# Nanobody swaps against a Hyphomicrobiales monooxygenase

The target is an antibiotic biosynthesis monooxygenase from Hyphomicrobiales.

Target sequence: MIVEATNYFAKEGLADAVLKQRREASDIRHRLGLAPGLILLKLEGDGPDVRWECRFASREAYEADRAARAASPDFEEARRAMHRLLVKFERHVSMEADAGGHTFQSG

Starting nanobody, numbered sequentially along the chain: EVQLVESGGGLVQPGGSLRLSCVGSGRISGILFTGWYRQAPGQEPEFLARIYKGGSTDYADSVKGRFTISRDLAKSTVYLQMDYLKPEDTAVYYCNALDGETISFAWGQGTQVTVSS

A model of the two together, with the target as the first chain:
Amino acid sequence: MIVEATNYFAKEGLADAVLKQRREASDIRHRLGLAPGLILLKLEGDGPDVRWECRFASREAYEADRAARAASPDFEEARRAMHRLLVKFERHVSMEADAGGHTFQSG
Amino acid sequence: EVQLVESGGGLVQPGGSLRLSCVGSGRISGILFTGWYRQAPGQEPEFLARIYKGGSTDYADSVKGRFTISRDLAKSTVYLQMDYLKPEDTAVYYCNALDGETISFAWGQGTQVTVSS
Repeated sequence: MIVEATNYFAKEGLADAVLKQRREASDIRHRLGLAPGLILLKLEGDGPDVRWECRFASREAYEADRAARAASPDFEEARRAMHRLLVKFERHVSMEADAGGHTFQSG
Repeated sequence: EVQLVESGGGLVQPGGSLRLSCVGSGRISGILFTGWYRQAPGQEPEFLARIYKGGSTDYADSVKGRFTISRDLAKSTVYLQMDYLKPEDTAVYYCNALDGETISFAWGQGTQVTVSS
């Protein structure tokens, strides 16, 4: 299970605009037949104003999703529009690990 | 360049079945997935199903359990088996393919499916 995450750190006063732009990007994903992903808003602590996550069943599904976005002029424009709103952007791709110690064992 | 041709559409009664075919030609070795979409008049296109190069599949919730995507690699053909058809399945059905070498989509011309008594 692969998780892609993007962290959006908004310019002063622009967190609502970043959320709107992230929703636009998820609408484009829907029109491409891609999962819209999960949008998370900062509740407390030091972190991004907006975070997007999407899970992929395999590396193949993840790489195909990346290629589909790259093939979309609308998505490229949405990405450029987002970056005009940000002071910082981070992108992370991770593999999901189990929590450990929750497997049922027999003796 | 990848070229796609759909076939198998037609008129069918509610509760009936159809199998659509999407035949690919040209430089198909770089295709990352092939998918099916539909569009009814006045509506946005709707994703239905996708099969990846490695053989795994995705389905829209609206058709899961009724539609099945499959392929025949020797014939360069992707199929959509549609069972228990309903009038709301009436639409033009399109296949597409994502070419990973050109980073572009190829689309078929579409095939009409009409579900009516």

Every structure here is a computed model, and every binding outcome is a prediction from those models rather than a measurement.

1. What does F105V, in the binder's CDR3, do to the starting design? It is predicted to weaken binding greatly. F105 rests against the target's helical residues A68 and A71, whereas the valine mutant has no reliable placement on the target. Alanines barely project from a helix, so a short valine probably cannot reach them as the ring does. The starting design remains the current lead.

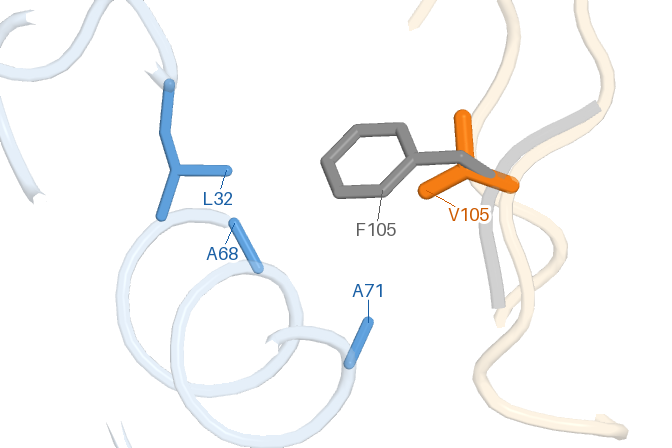
F105V laid onto the earlier design's pose near target L32, A68 and A71, with the old side chain gray, the new one orange and the target's residues blue. Here and below, any dashes link polar atoms that lie close in one sampled model; only those that persist from model to model count as bonds in the text.

2. How does L98M, also in CDR3, fare? The modelled interface deteriorates sharply. L98 lies against target A67 and A68, but with methionine the complex becomes uncertain. Both side chains are hydrophobic, so leucine's compact, branched shape may be what suits this spot.

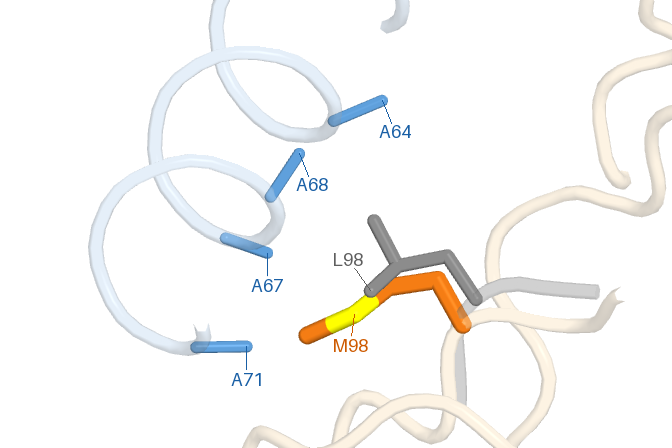
L98M with target A64, A67, A68 and A71.

3. What follows from G54S in CDR2? This swap is predicted to strengthen binding. Glycine forms a hydrogen bond to target E60 through its backbone. Serine keeps that bond and adds another from its side chain, plausibly because a small hydroxyl pairs well with the nearby carboxylate. The mutant becomes the current lead.

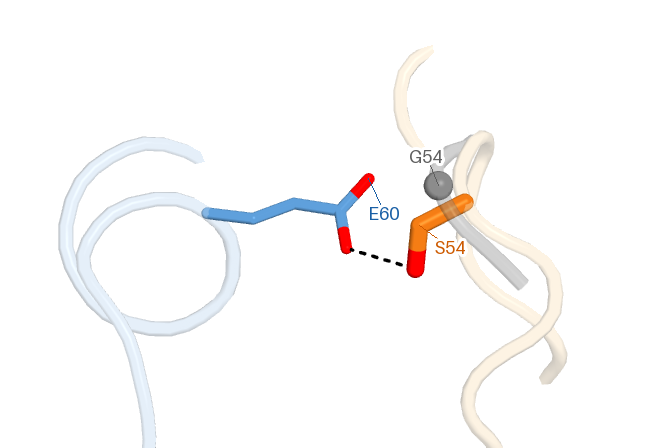
G54S with target E60.

4. With S54 in place, what is the effect of Y52F in CDR2? It is computed to be highly unfavorable. Y52 covers target E60, A61 and A64, yet removing just its hydroxyl leaves no dependable model of the complex. That hydroxyl has no modelled hydrogen bond to the target, so the contacts do not explain the loss.

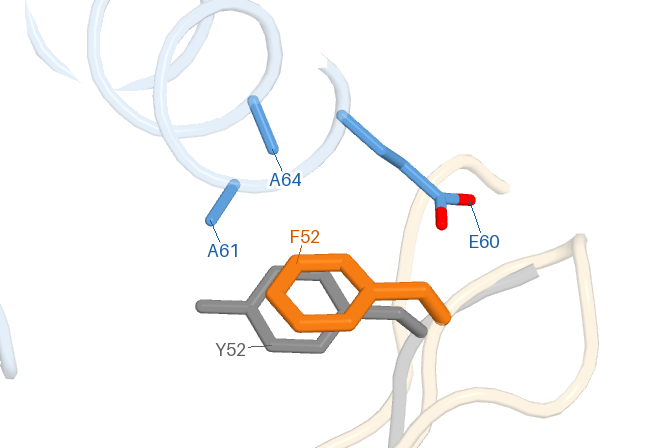
Y52F with target E60, A61 and A64.

5. How does L32M, in the binder's CDR1, compare with the current lead? It comes out ahead in the prediction. Leucine touches only target A64, while methionine extends across E63, A64 and A67. Its longer, flexible chain seems able to follow the helix surface. The current lead now carries M32 and S54.

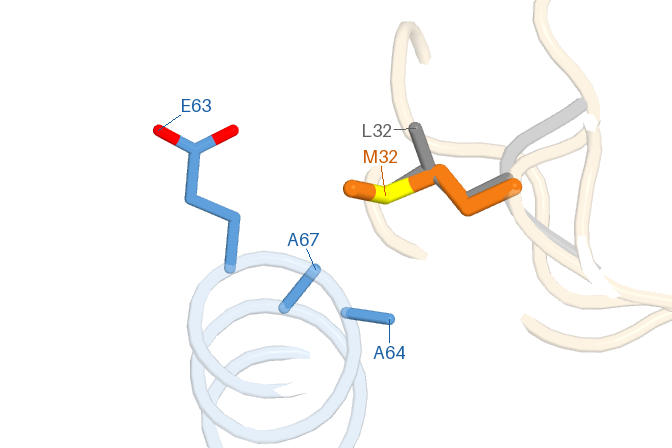
Binder L32M with target E63, A64 and A67.

6. What happens with Y52E in CDR2? The swap is predicted to be very harmful. Tyrosine's packing against target E60, A61 and A64 gives way to an unresolved binding arrangement. Glutamate removes the ring and brings a negative charge toward E60, and either change could contribute.

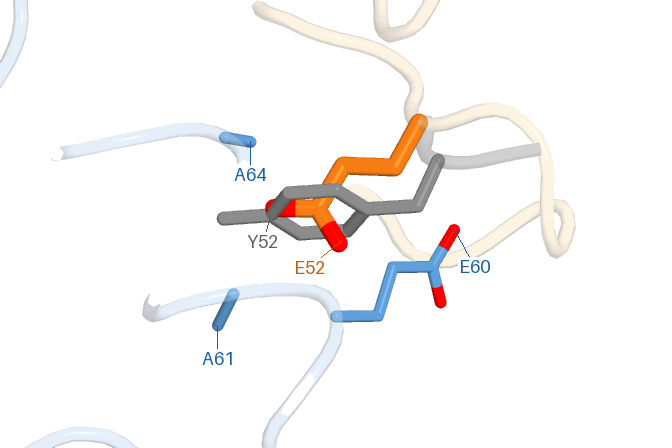
Y52E with target E60, A61 and A64.

7. What does M32W do in CDR1? This mutant falls far behind in the prediction. Methionine fits along target E63, A64 and A67, but the tryptophan version cannot be positioned with confidence. A broad, rigid ring system may be too bulky for the space that a slender chain occupies.

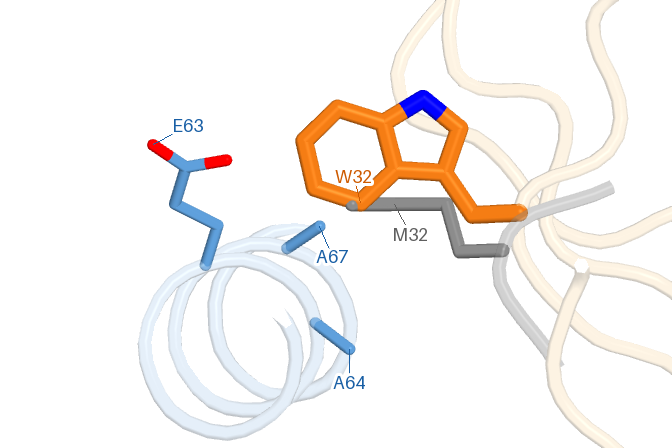
M32W with target E63, A64 and A67.

8. How does the CDR2 swap Y52D turn out? Binding is predicted to weaken severely. No trustworthy complex emerges to replace tyrosine's contacts with target E60, A61 and A64. Aspartate has glutamate's charge and even less reach, so it is probably a poor partner for an acidic residue and its alanine neighbors.

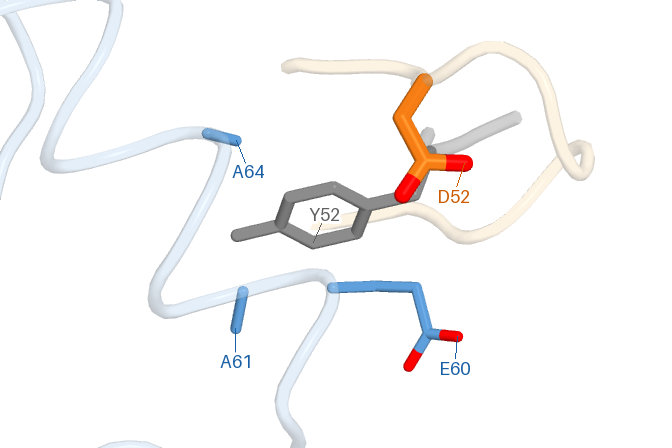
Y52D with target E60, A61 and A64.

9. What comes of F105L in CDR3? It is computed to be strongly unfavorable. In the current lead, F105 spans the target's loop residue L32 as well as A68 and A71, whereas leucine only grazes A71. Binder F33 gains contact with target A68, and binder I103 with A67, but these evidently do not compensate. As with valine, a smaller hydrophobic group appears unable to fill the ring's place.

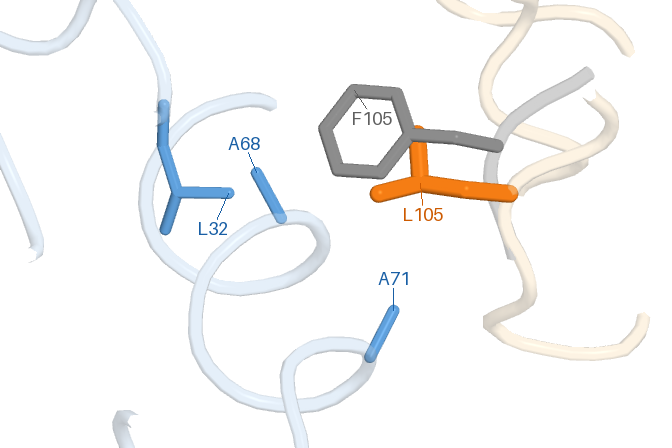
F105L with target L32, A68 and A71.

10. What does S54N do in CDR2? The modelled interface deteriorates markedly. Serine binds target E60 through backbone and side chain, while the asparagine mutant has no well-defined position. Asparagine can also donate hydrogen bonds, so the trouble may be size: both glycine and serine are smaller.

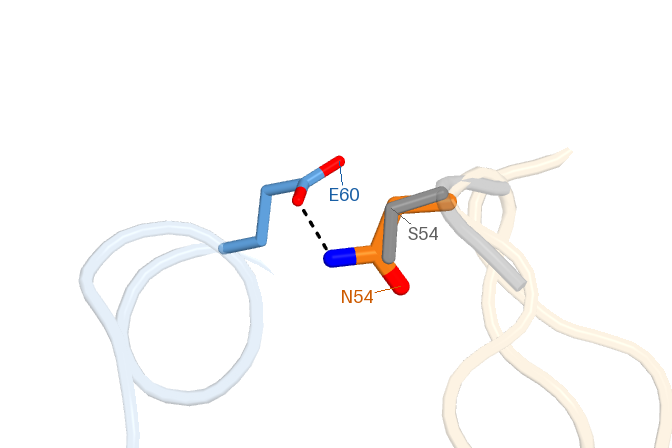
S54N with target E60.

11. Where does Y52L, in CDR2, stand against the current lead? It comes out behind in the prediction. Leucine keeps tyrosine's contacts with target E60 and A61 but loses A64. Binder L98 also loses A64, while binder F33 picks up A68. Leucine seems to cover only part of the patch, though the contacts do not show why it fares better than phenylalanine.

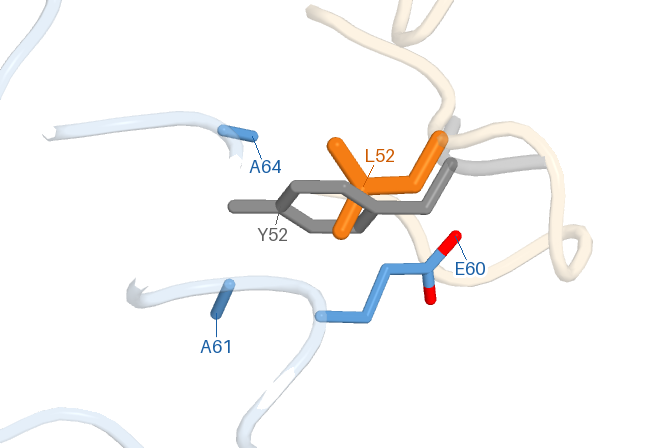
Y52L with target E60, A61 and A64.

12. What is the result of Y52N in CDR2? A large loss of binding is predicted. Where tyrosine lies over target E60, A61 and A64, asparagine yields no convincing arrangement. Since this amide is neutral, charge repulsion alone cannot account for the losses at this position, and reduced packing surface probably matters too.

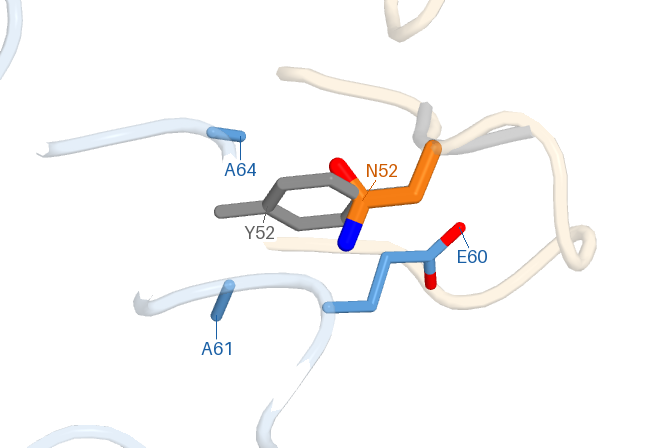
Y52N laid onto the earlier design's pose near target E60, A61 and A64.

13. How does M32Q play out in CDR1? It is predicted to be decidedly harmful. Methionine's contacts with target E63, A64 and A67 give way to an uncertain complex. Glutamine is similar in length but ends in a polar amide, which suggests that this site needs hydrophobic character as well as reach.

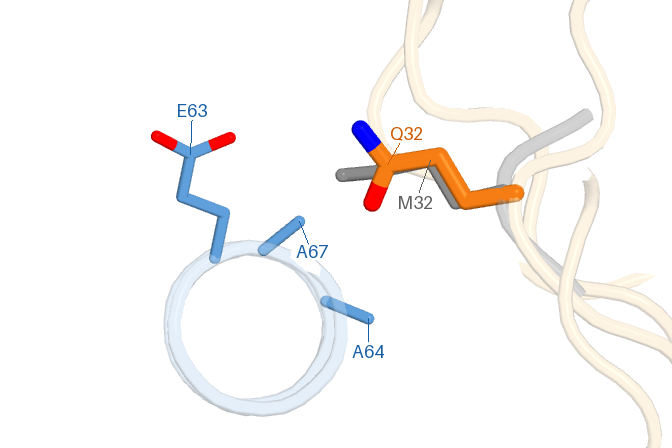
M32Q with target E63, A64 and A67.

14. What does R50N, in CDR2, change? The mutant trails far behind in the prediction. R50 donates a hydrogen bond to the backbone of target G33, in a loop, and with asparagine the binder has no credible placement. The shorter side chain probably cannot span that distance, and it also lacks arginine's positive charge.

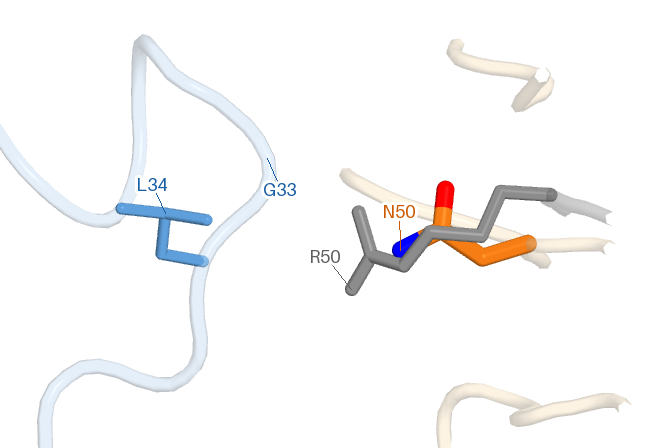
R50N with target G33 and L34.

15. What is the outcome of M32N in CDR1? This swap is computed to be very unfavorable. Methionine reaches target E63, A64 and A67, while the asparagine complex cannot be modelled reliably. Short and polar, asparagine likely offers little to the alanine methyl groups that methionine covers.

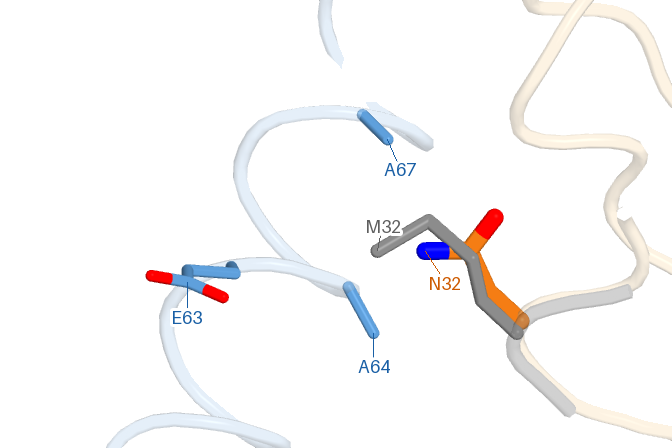
M32N with target E63, A64 and A67.

16. How does F105H perform in CDR3? It is predicted to weaken binding drastically. Phenylalanine bridges target L32, A68 and A71, but histidine leaves the binder's position in doubt. Its ring is smaller and more polar, so aromaticity alone seems insufficient. Together with valine and leucine, this points to a need for a broad nonpolar face.

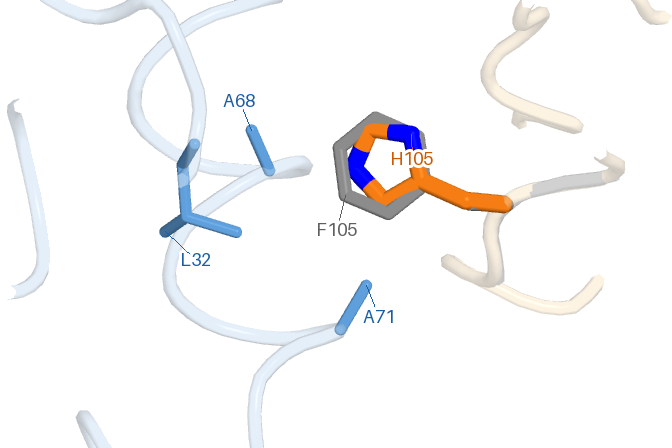
F105H laid onto the earlier design's pose near target L32, A68 and A71.

17. What does Y52G do in CDR2? The modelled interface deteriorates badly. Glycine has no side chain to lay over target E60, A61 and A64, and the mutant does not settle into a clear binding position. Lost packing and a looser loop are both plausible causes.

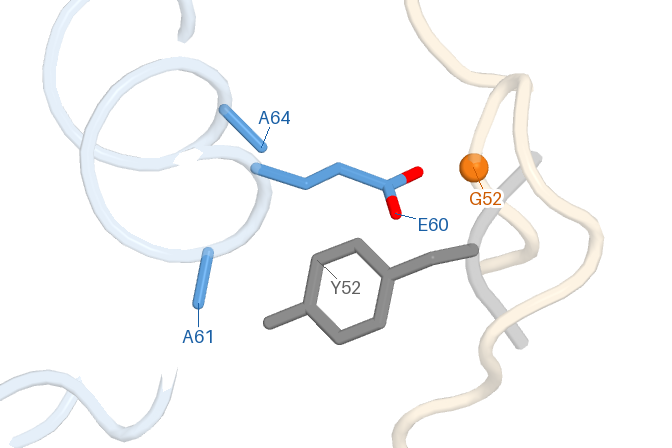
Y52G with target E60, A61 and A64.

18. What is the effect of I103P in CDR3? The swap is predicted to be helpful. Proline sits against target A70 and A71 just as isoleucine does, so the contacts do not explain the gain. Its ring restricts the backbone and may hold the loop in a suitable shape. This mutant becomes the current lead.

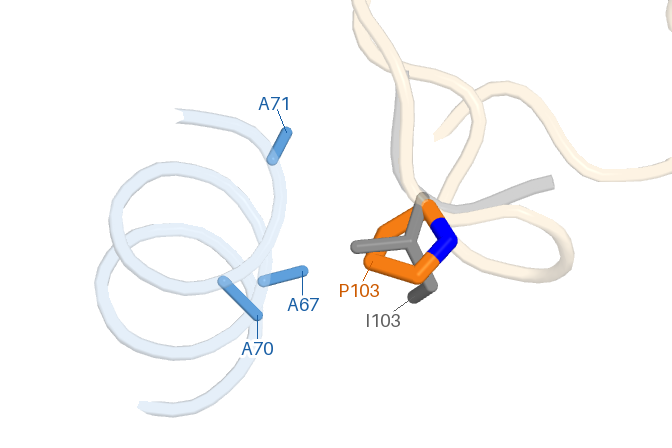
I103P with target A67, A70 and A71.

The best design overall combines L32M, G54S and I103P. It comes out far ahead of the starting nanobody in the prediction, although its modelled interface is only moderately confident.

Final sequence: EVQLVESGGGLVQPGGSLRLSCVGSGRISGIMFTGWYRQAPGQEPEFLARIYKSGSTDYADSVKGRFTISRDLAKSTVYLQMDYLKPEDTAVYYCNALDGETPSFAWGQGTQVTVSS

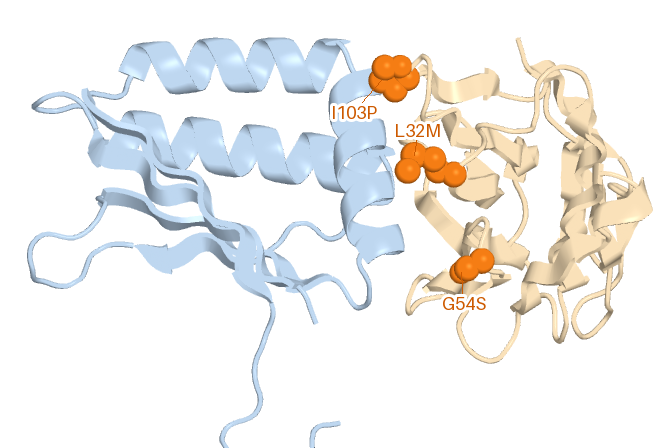
The whole final complex, with the target pale blue, the binder pale orange and the side chains that differ from the start as orange spheres.

On the target's alanine-rich helical surface, the predictions favor close-fitting, largely nonpolar side chains. Binder position 32 does best with slender, hydrophobic methionine, which touches target E63 and A64 in the final model. Leucine is preferred to methionine at 98, against target A64, A67 and A68. Proline suits 103, over A70 and A71, and position 105 favors a full phenylalanine ring linking target L32 to A68 and A71.

Around target E60, the predictions favor tyrosine at binder position 52, covering E60, A61 and A64, and a small hydrogen-bond donor, serine, at 54. At the target's loop, they favor long arginine at 50, reaching the backbone of G33. Binder Y37, F47 and E44 also meet target L32, G33 and R31 respectively, while binder F33 touches A64 and the K53 backbone bonds to E60, but none of these positions is tested by a swap.

The predictions argue against smaller or more polar residues at binder position 105, amides or tryptophan at 32, and asparagine at 50 or 54. They also disfavor every replacement tried for Y52, whether acidic, small or as similar as phenylalanine.